Mutations in a minibinder directed at a SnoaL-like protein

The target is a SnoaL-like domain-containing protein from Gammaproteobacteria, and the sequence shown may be one domain of it.

Target sequence: MAFTEQEKLTIEIIDKQLDAYNNRDIEAFAATYHDDVEIHAFPGGLQYQGKDELIKRYGAKFSSLVYLNATSLNRIVNGSYLIDKERACSASETPENIETDVVVIASYQVEDGLIKRVCFMRD

Starting sequence of the 69-residue minibinder: QSFYERADGNPEGAKEVIKELEKKAKELKDESAAWLVEMLKKIDPKNFAKFLSLVLAALYGEPFKFGFN

Folding the sequences together gives this model.
């Protein structure tokens, strides 16, 4: 089953975002997002909106950690939508002492080649 | 008959399922629920069941399925 050209671009931007996340590179991370990005949680609804707020929150997170890794365990893609089942691990003191190890479902919508909406849901 | 069976290979059944999901999302009064249903309306038939599984997990608490049966 071949991906469409739109789907290849969707995959590409989400993978760039994950790579930036795993390198705790706030500039590369923010560059993958739309200026007016919406971050949602289900349940809970809209948590915040806008790239400035995204940078503040993820910048703080990246600065507080010595290890961070999100791995896609399973993925479905259709057009501008991509759903990842992700395992995210992090540590604040030493890389060997994992403090957080969770699975989340991350749902992404890409618009104009940038991430416009994300919804996080616990598995 | 499950939501999956009602929509499988059945465009009119899929439309009916979406209308039921819209009603459920409206009852929840949650922007994320509404967005998930709007997403489902834009999914190609070949991928409908996989994305439906996400929406059913969110709206009804059903197990989320990434694979085929």
């Amino acid at each position: 089953m071949a991906f469409t050209e739109q789907e290849k671009l969707t995959i590409e931007i989400i993978d760039k975002q994950l790579d930036a996340y795993n390198n705790r590179d706030i500039e590369a991370f923010a560059a993958t997002y739309h200026d007016d990005v919406e971050i949602h949680a289900f349940p809970g609804g809209l948590q915040y909106q806008g790239k400035d707020e995204l940078i503040k929150r993820y910048g703080a997170k990246f600065s507080s950690l010595v290890y961070l890794n999100a791995t896609s365990l399973n993925r479905i893609v259709n057009g501008s939508y991509l759903i990842d089942k992700e395992r995210a691990c992090s540590a604040s003191e030493t890389p060997e002492n994992i403090e957080t190890d969770v699975v989340v479902i991350a749902s992404y919508q890409v618009e104009d080649g940038l991430i416009k909406r994300v919804c996080f849901m616990r598995d | 008959q499950s939501f999956y069976e009602r929509a499988d290979g059945n465009p009119e059944g899929a439309k009916e399922v979406i209308k039921e999901l819209e009603k459920k999302a409206k009852e929840l009064k949650d922007e994320s629920a509404a967005w998930l249903v709007e997403m489902l309306k834009k999914i190609d038939p070949k991928n409908f069941a996989k994305f439906l599984s996400l929406v059913l997990a969110a709206l009804y608490g059903e197990p989320f399925k990434f694979g085929f049966n």

The site lies mostly on the target's β-strands, where nonpolar and aromatic residues (F42, I76, Y81, I83, I105, M121) sit alongside polar ones (H40, N78, S107, Q109). The binder meets it with helices 3 and 4, the loop between them and a C-terminal loop. All structures and changes in binding described here come from computation, not measurement. Each candidate is made from and compared with the parent, the best design up to that point.

1. I43T and F51Y alter the binder's connecting loop and helix 4. I43 rests against target N78, and F51 against target I76, V77, N78 and I83. In terms of predicted binding, the pair is a large step backward from the parent, here the starting design. No reliable bound arrangement emerges. Both mutations add hydroxyl groups, which may be costly to bury against a largely nonpolar surface.

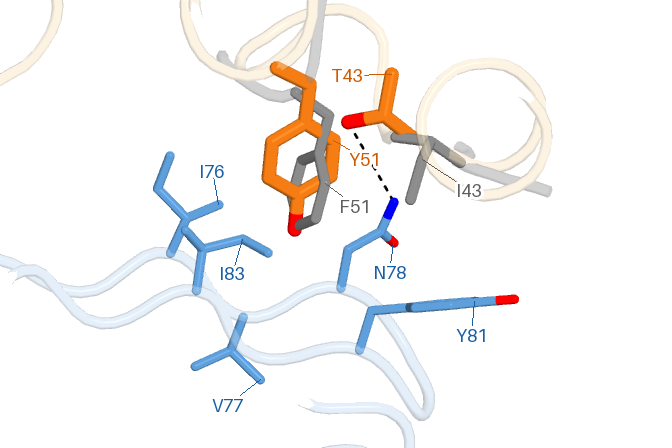
Binder F51Y and I43T near target I76, N78 and I83, with old side chains gray, new ones orange and target residues blue. These views use one predicted model apiece and draw its polar contacts as dashes; the text counts only contacts that most of the models share.

2. S32I and A58I enlarge two small residues. S32, in helix 3, hydrogen bonds to target H40 and the A41 backbone and touches F42; A58, in helix 4, contacts target F42 and M121. Modelled binding is greatly diminished, and the candidate cannot be placed with confidence. Isoleucine lacks serine's hydroxyl, and extra bulk at both positions may crowd target F42.

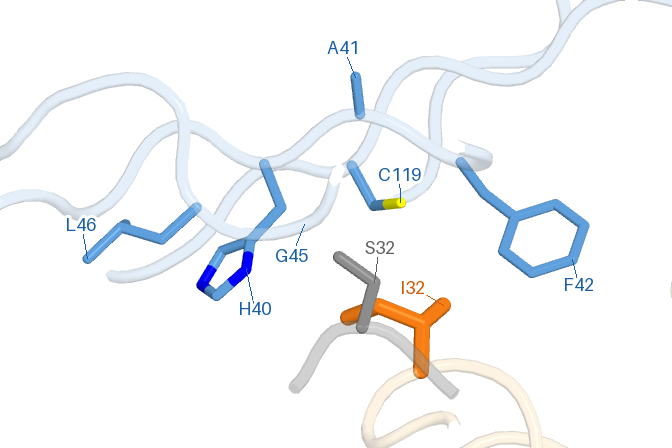
Binder S32I near target H40, A41 and F42.

3. K42N shortens a helix 3 lysine that lies against target Y81, while F51H changes the ring contacting target I76 and I83. One would expect this candidate to bind far more weakly than the parent. Its position on the target is uncertain. Histidine is smaller and more polar than phenylalanine and plausibly suits the isoleucines less well, though K42N may also contribute.

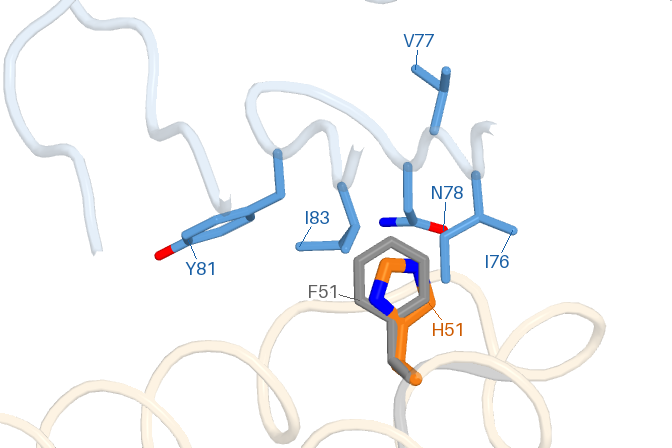
Binder F51H, laid onto the parent's pose, near target I76, N78 and I83.

4. E31Q and D44G remove two negative charges. E31, in helix 3, only grazes target H40, G45 and L46. Loop residue D44 sits near the like-charged target E7, touches target N78 and hydrogen bonds to it through the backbone. Predicted engagement with the target fades sharply, leaving no dependable model of the complex. Glycine may loosen the loop enough to outweigh any relief of charge repulsion.

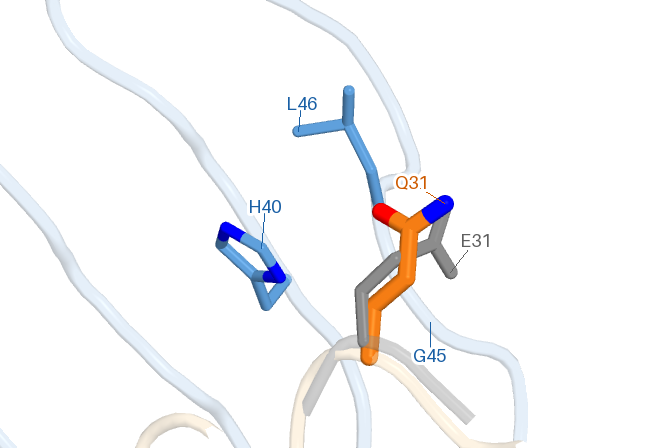
Binder E31Q, laid onto the parent's pose, near target H40, G45 and L46.

5. S32T, L36Y and I43A are combined. S32 bonds to target H40 and A41, L36 in helix 3 has no lasting target contact, and I43 touches target N78. Were the binder to take on all three, the predicted result would be improved binding, and this candidate becomes the parent. Y36 hydrogen bonds to target S107 and lies against C119 and M121. T32 keeps the bond to target H40, while A43 only brushes target N78. Tyrosine's longer reach is a plausible source of the gain, but its effect is not isolated.

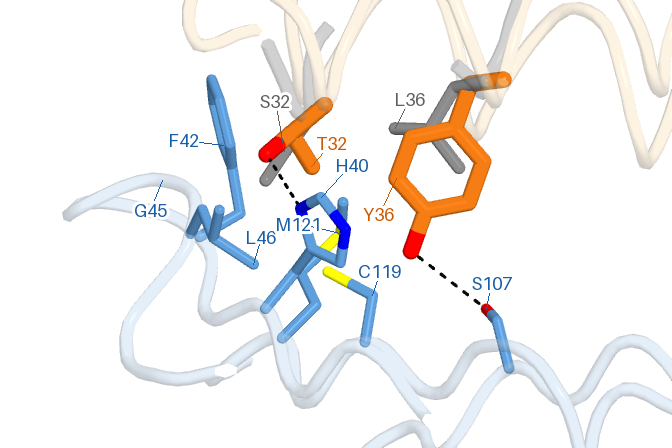
Binder S32T and L36Y near target H40, S107, C119 and M121.

6. T32Y and M39S both fall in helix 3, where T32 contacts target H40 and F42, and M39 leans on target Y81. The likely effect is a large loss in computed affinity. No trustworthy placement is found. Tyrosine may be too large for the space beside target H40, and serine too short to replace methionine's packing.

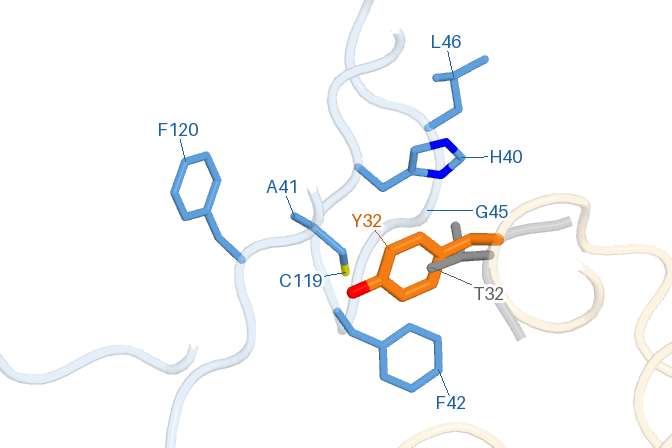
Binder T32Y, laid onto the parent's pose, near target H40 and F42.

7. N47R replaces a helix 4 residue that touches target I76 and hydrogen bonds to N78; F64I replaces a C-terminal loop residue resting on target I105. For predicted binding, this is a step backward. Yet R47 forms a salt bridge with target E7 and bonds to N78 and the V77 backbone, and I64 reaches target I105 and M121. Contacts lost elsewhere, binder L54 with target M121 and binder F68 with target N74, may offset these additions.

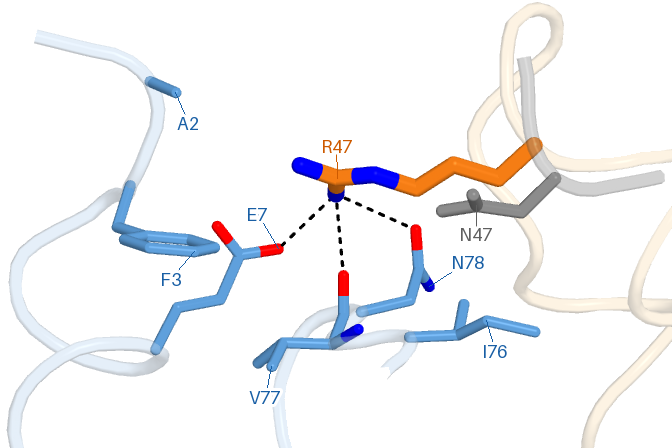
Binder N47R near target E7, V77 and N78.

8. F51Y, L54E and F68L alter three nonpolar residues. In helix 4, F51 contacts target I76, N78 and I83, and L54 contacts target I83 and M121; loop residue F68 lies along target N74, R75 and I76. Computed binding is severely reduced, with no well-defined complex. Burying a glutamate against nonpolar side chains is probably costly, and the hydroxyl at position 51 may compound this.

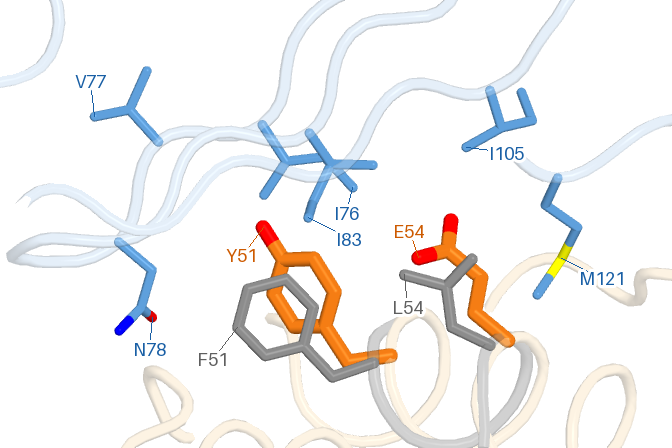
Binder F51Y and L54E, laid onto the parent's pose, near target I76, I83 and M121.

9. F64V and G67F shift aromatic bulk along the C-terminal loop. F64 touches target I105, whereas G67 has no stable partner. One would expect this candidate to bind more tightly than the parent, and both mutations are carried forward. V64 still meets target I105, and F67 now lies against target I76, I83 and K85. The loop as a whole may fit the strands better, although neither mutation can be credited alone.

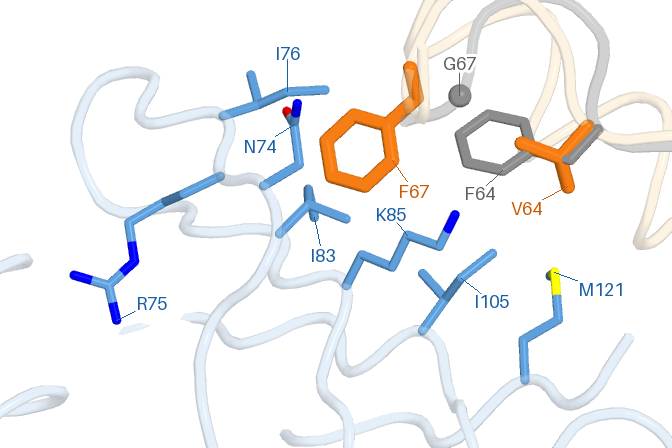
Binder G67F and F64V near target I76, I83, K85 and I105.

10. E31T, W35Q and A58F are made together. Binder E31 is near the like-charged target E38, and binder A58 touches target F42. W35, in helix 3, spreads over target Y81, S107, Q109, R117, V118 and C119, with a hydrogen bond to Q109. Modelled engagement falls steeply. Q35 retains only target R117, T31 has no persistent contact, and F58 extends to target C119 and M121. Loss of the broad indole surface probably outweighs that new packing.

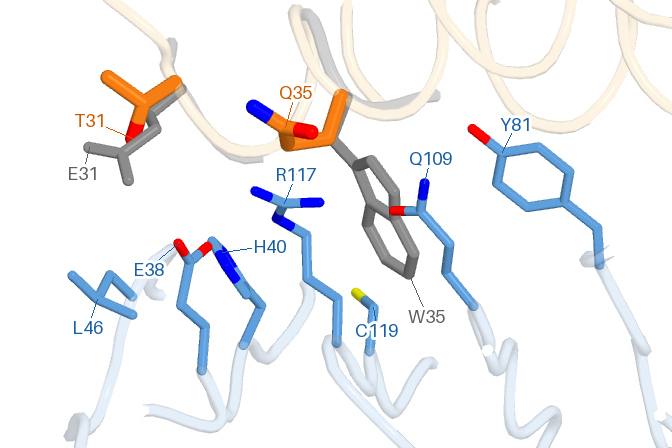
Binder W35Q and E31T near target E38, Y81, Q109 and R117.

11. M39Y, K42S and D44N cluster around the end of helix 3. M39 contacts target Y81 and I83, K42 touches target Y81, and the K42 and D44 backbones bond to target N78. Adopting these mutations is predicted to bring a large loss of binding. Both backbone bonds survive, and Y39 adds contact with target S107 and a bond to the Y108 backbone. Some packing on target N78 and H40 is lost, but the contacts do not explain so large a drop.

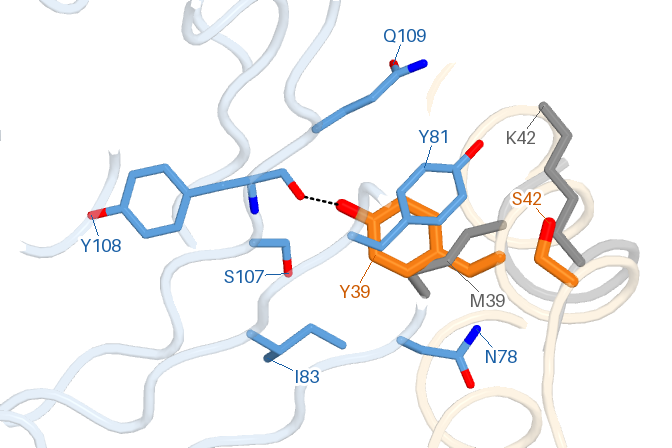
Binder M39Y and K42S near target N78, Y81 and Y108.

12. K50W and L54Y put large rings into helix 4, where K50 touches target I76 and L54 touches target I83. The prediction points to a loss in affinity. W50 still meets target I76, and Y54 reaches target I83 and M121, but binder A57 loses target M121 and binder F68 loses target K85. The added bulk may displace neighbouring contacts.

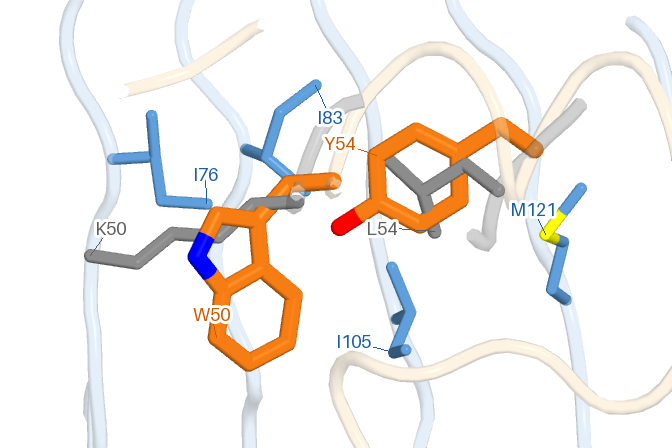
Binder L54Y and K50W near target I76, I83 and M121.

13. M39Q, D44T and F68T introduce neutral polar side chains. M39 lies against target Y81 and I83, D44 engages target N78, and F68 rests on target K85 and I105. In terms of computed binding, the set is a major setback, and no bound position is established. Reduced nonpolar packing is a reasonable explanation, as is a disturbed connecting loop.

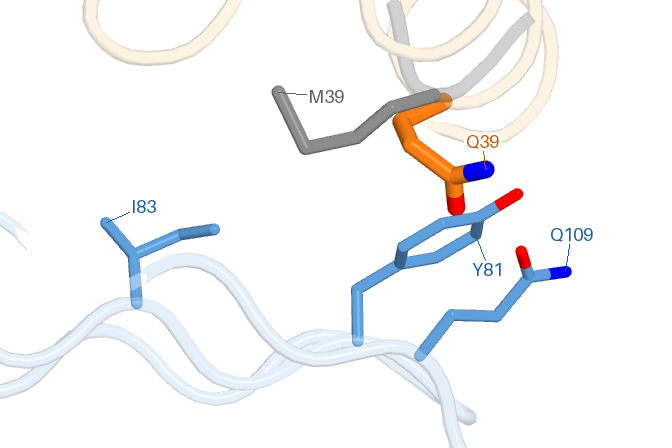
Binder M39Q, laid onto the parent's pose, near target Y81 and I83.

14. Here W35T, E38V and F51Y are examined. W35 covers the area around target Q109 and R117, the binder's own E38 in helix 3 skims target Y81, and F51 contacts target I76, N78 and I83. Predicted binding is much diminished, and the new contacts cannot be reliably assigned. Threonine probably cannot fill the tryptophan's place. F51Y again accompanies a large loss, though never as the sole mutation.

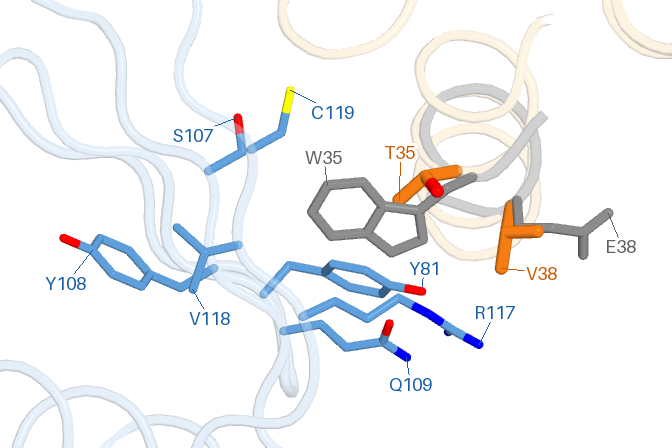
Binder W35T and E38V, laid onto the parent's pose, near target Y81, Q109 and R117.

15. F67M and F68Y change adjacent loop residues. F67 contacts target I76, I83 and K85, and F68 contacts target K85 and I105. One would expect this candidate to bind about as tightly as the parent, which is retained. M67 and Y68 merely graze target N74, while binder F66 picks up target K85. The loop may be adaptable enough for a neighbour to compensate.

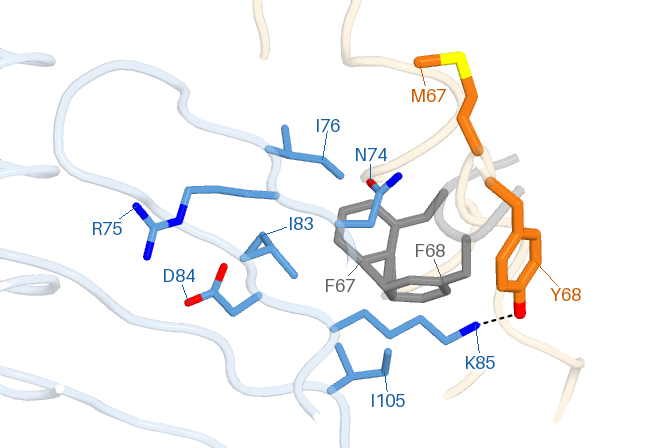
Binder F67M and F68Y near target N74, I76, K85 and I105.

16. E31K reverses a charge near target E38, and A58V modestly enlarges the side chain on target F42. Predicted engagement intensifies, making this candidate the parent. K31 lightly touches target H40 and L46 and forms no salt bridge. V58 stays on target F42, and binder L54 replaces A57 against target M121. Relief of charge repulsion, a snugger fit of helix 4, or both may be responsible.

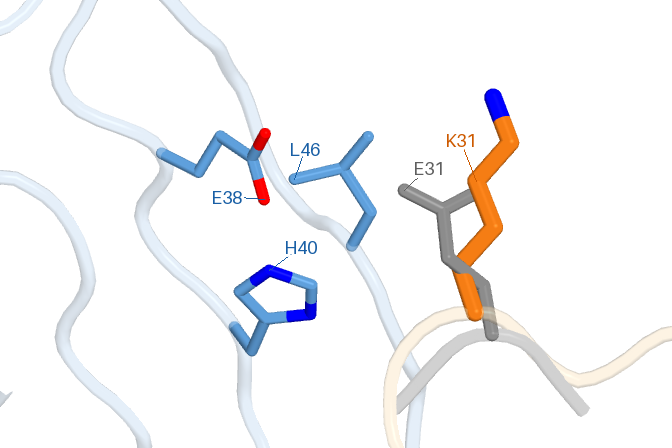
Binder E31K near target E38, H40 and L46.

17. K50D and K65S remove two lysines. K50 rests on target I76, and K65, in the C-terminal loop, has no consistent target contact. Were the binder to take on both, the expected result would be better binding, and they are carried forward. D50 still touches target I76, S65 remains unengaged, and binder F68 gains target I83. These contacts offer little explanation; a change in overall charge or loop position is possible.

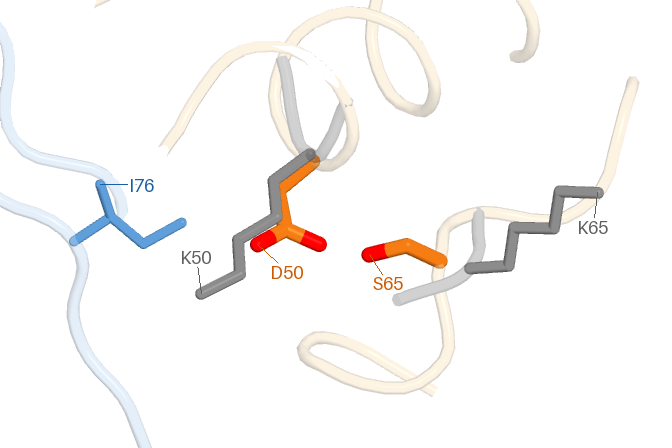
Binder K50D and K65S, shown with target I76.

18. W35F, M39Y and F67K span helix 3 and the C-terminal loop. W35 bonds to target Q109 amid broad packing, M39 touches target Y81, and F67 lies along target N74, R75 and I76, with a backbone bond to N74. The prediction indicates a large loss in affinity, so the parent stands. F35 keeps most of the packing but loses target Q109, and K67 disengages. Y39 bonds to the backbone of target L82 and Y108, while binder L54 and F68 lose target I83. The new bonds apparently fail to repay these losses.

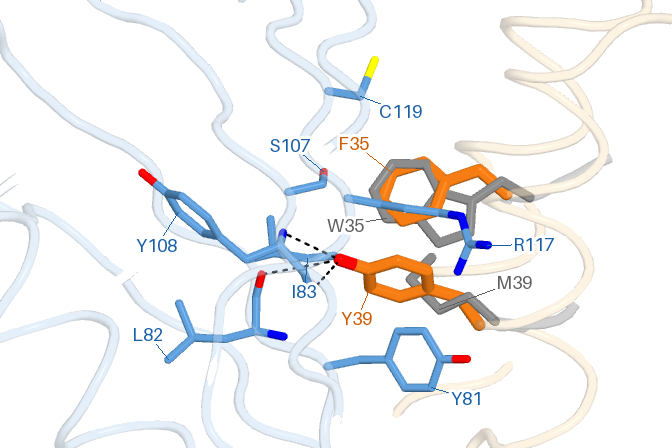
Binder W35F and M39Y near target Y81, L82, Y108 and R117.

The best design overall is candidate 17, which is predicted to bind far better than the starting design and has a confidently modelled interface. It carries E31K, S32T, L36Y, I43A, K50D, A58V, F64V, K65S and G67F.

Final sequence: QSFYERADGNPEGAKEVIKELEKKAKELKDKTAAWYVEMLKKADPKNFADFLSLVLAVLYGEPVSFFFN

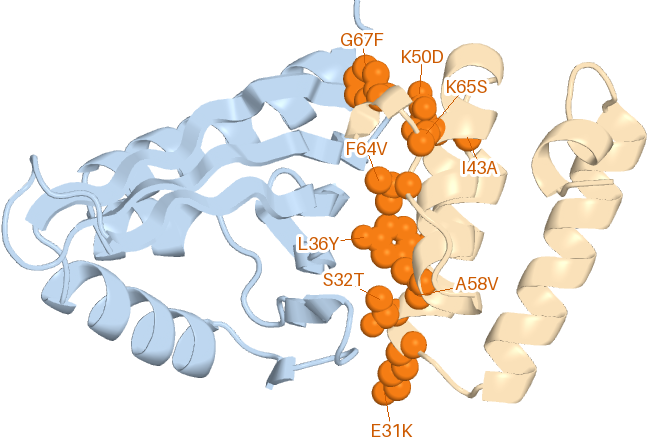
The whole final complex, with the target pale blue, the binder pale orange and side chains that differ from the start as orange spheres.

The predictions favor broad nonpolar coverage of the target's strands, supported by hydrogen bonds. Because every candidate combines mutations, preferences at single positions are inferences. In binder helix 3, position 32 suits a small hydroxyl-bearing residue that bonds to target H40. Position 35 suits tryptophan, which covers target R117 to C119 and bonds to Q109. Tyrosine at 36 reaches target S107 and M121, and flexible, nonpolar methionine at 39 rests on target Y81. Target N78 is held by binder N47 and the backbones of K42 and D44.

In helix 4, the predictions favor phenylalanine at 51 and leucine at 54 over target I76, I83 and M121, with a compact valine at 58 against target F42. The C-terminal loop is more tolerant, with binder V64, F67 and F68 together covering target I76, I83 and I105. At the margins, the favored design has lysine at 31, aspartate at 50 and serine at 65.

The predictions disfavor bulky residues at 32, replacement of binder W35, M39 or D44, added polarity at 51, and a charge or large ring at 54. Extra hydrogen bonds or a salt bridge, as with binder Y39 or R47, do not ensure better predicted binding when existing packing is lost along the way.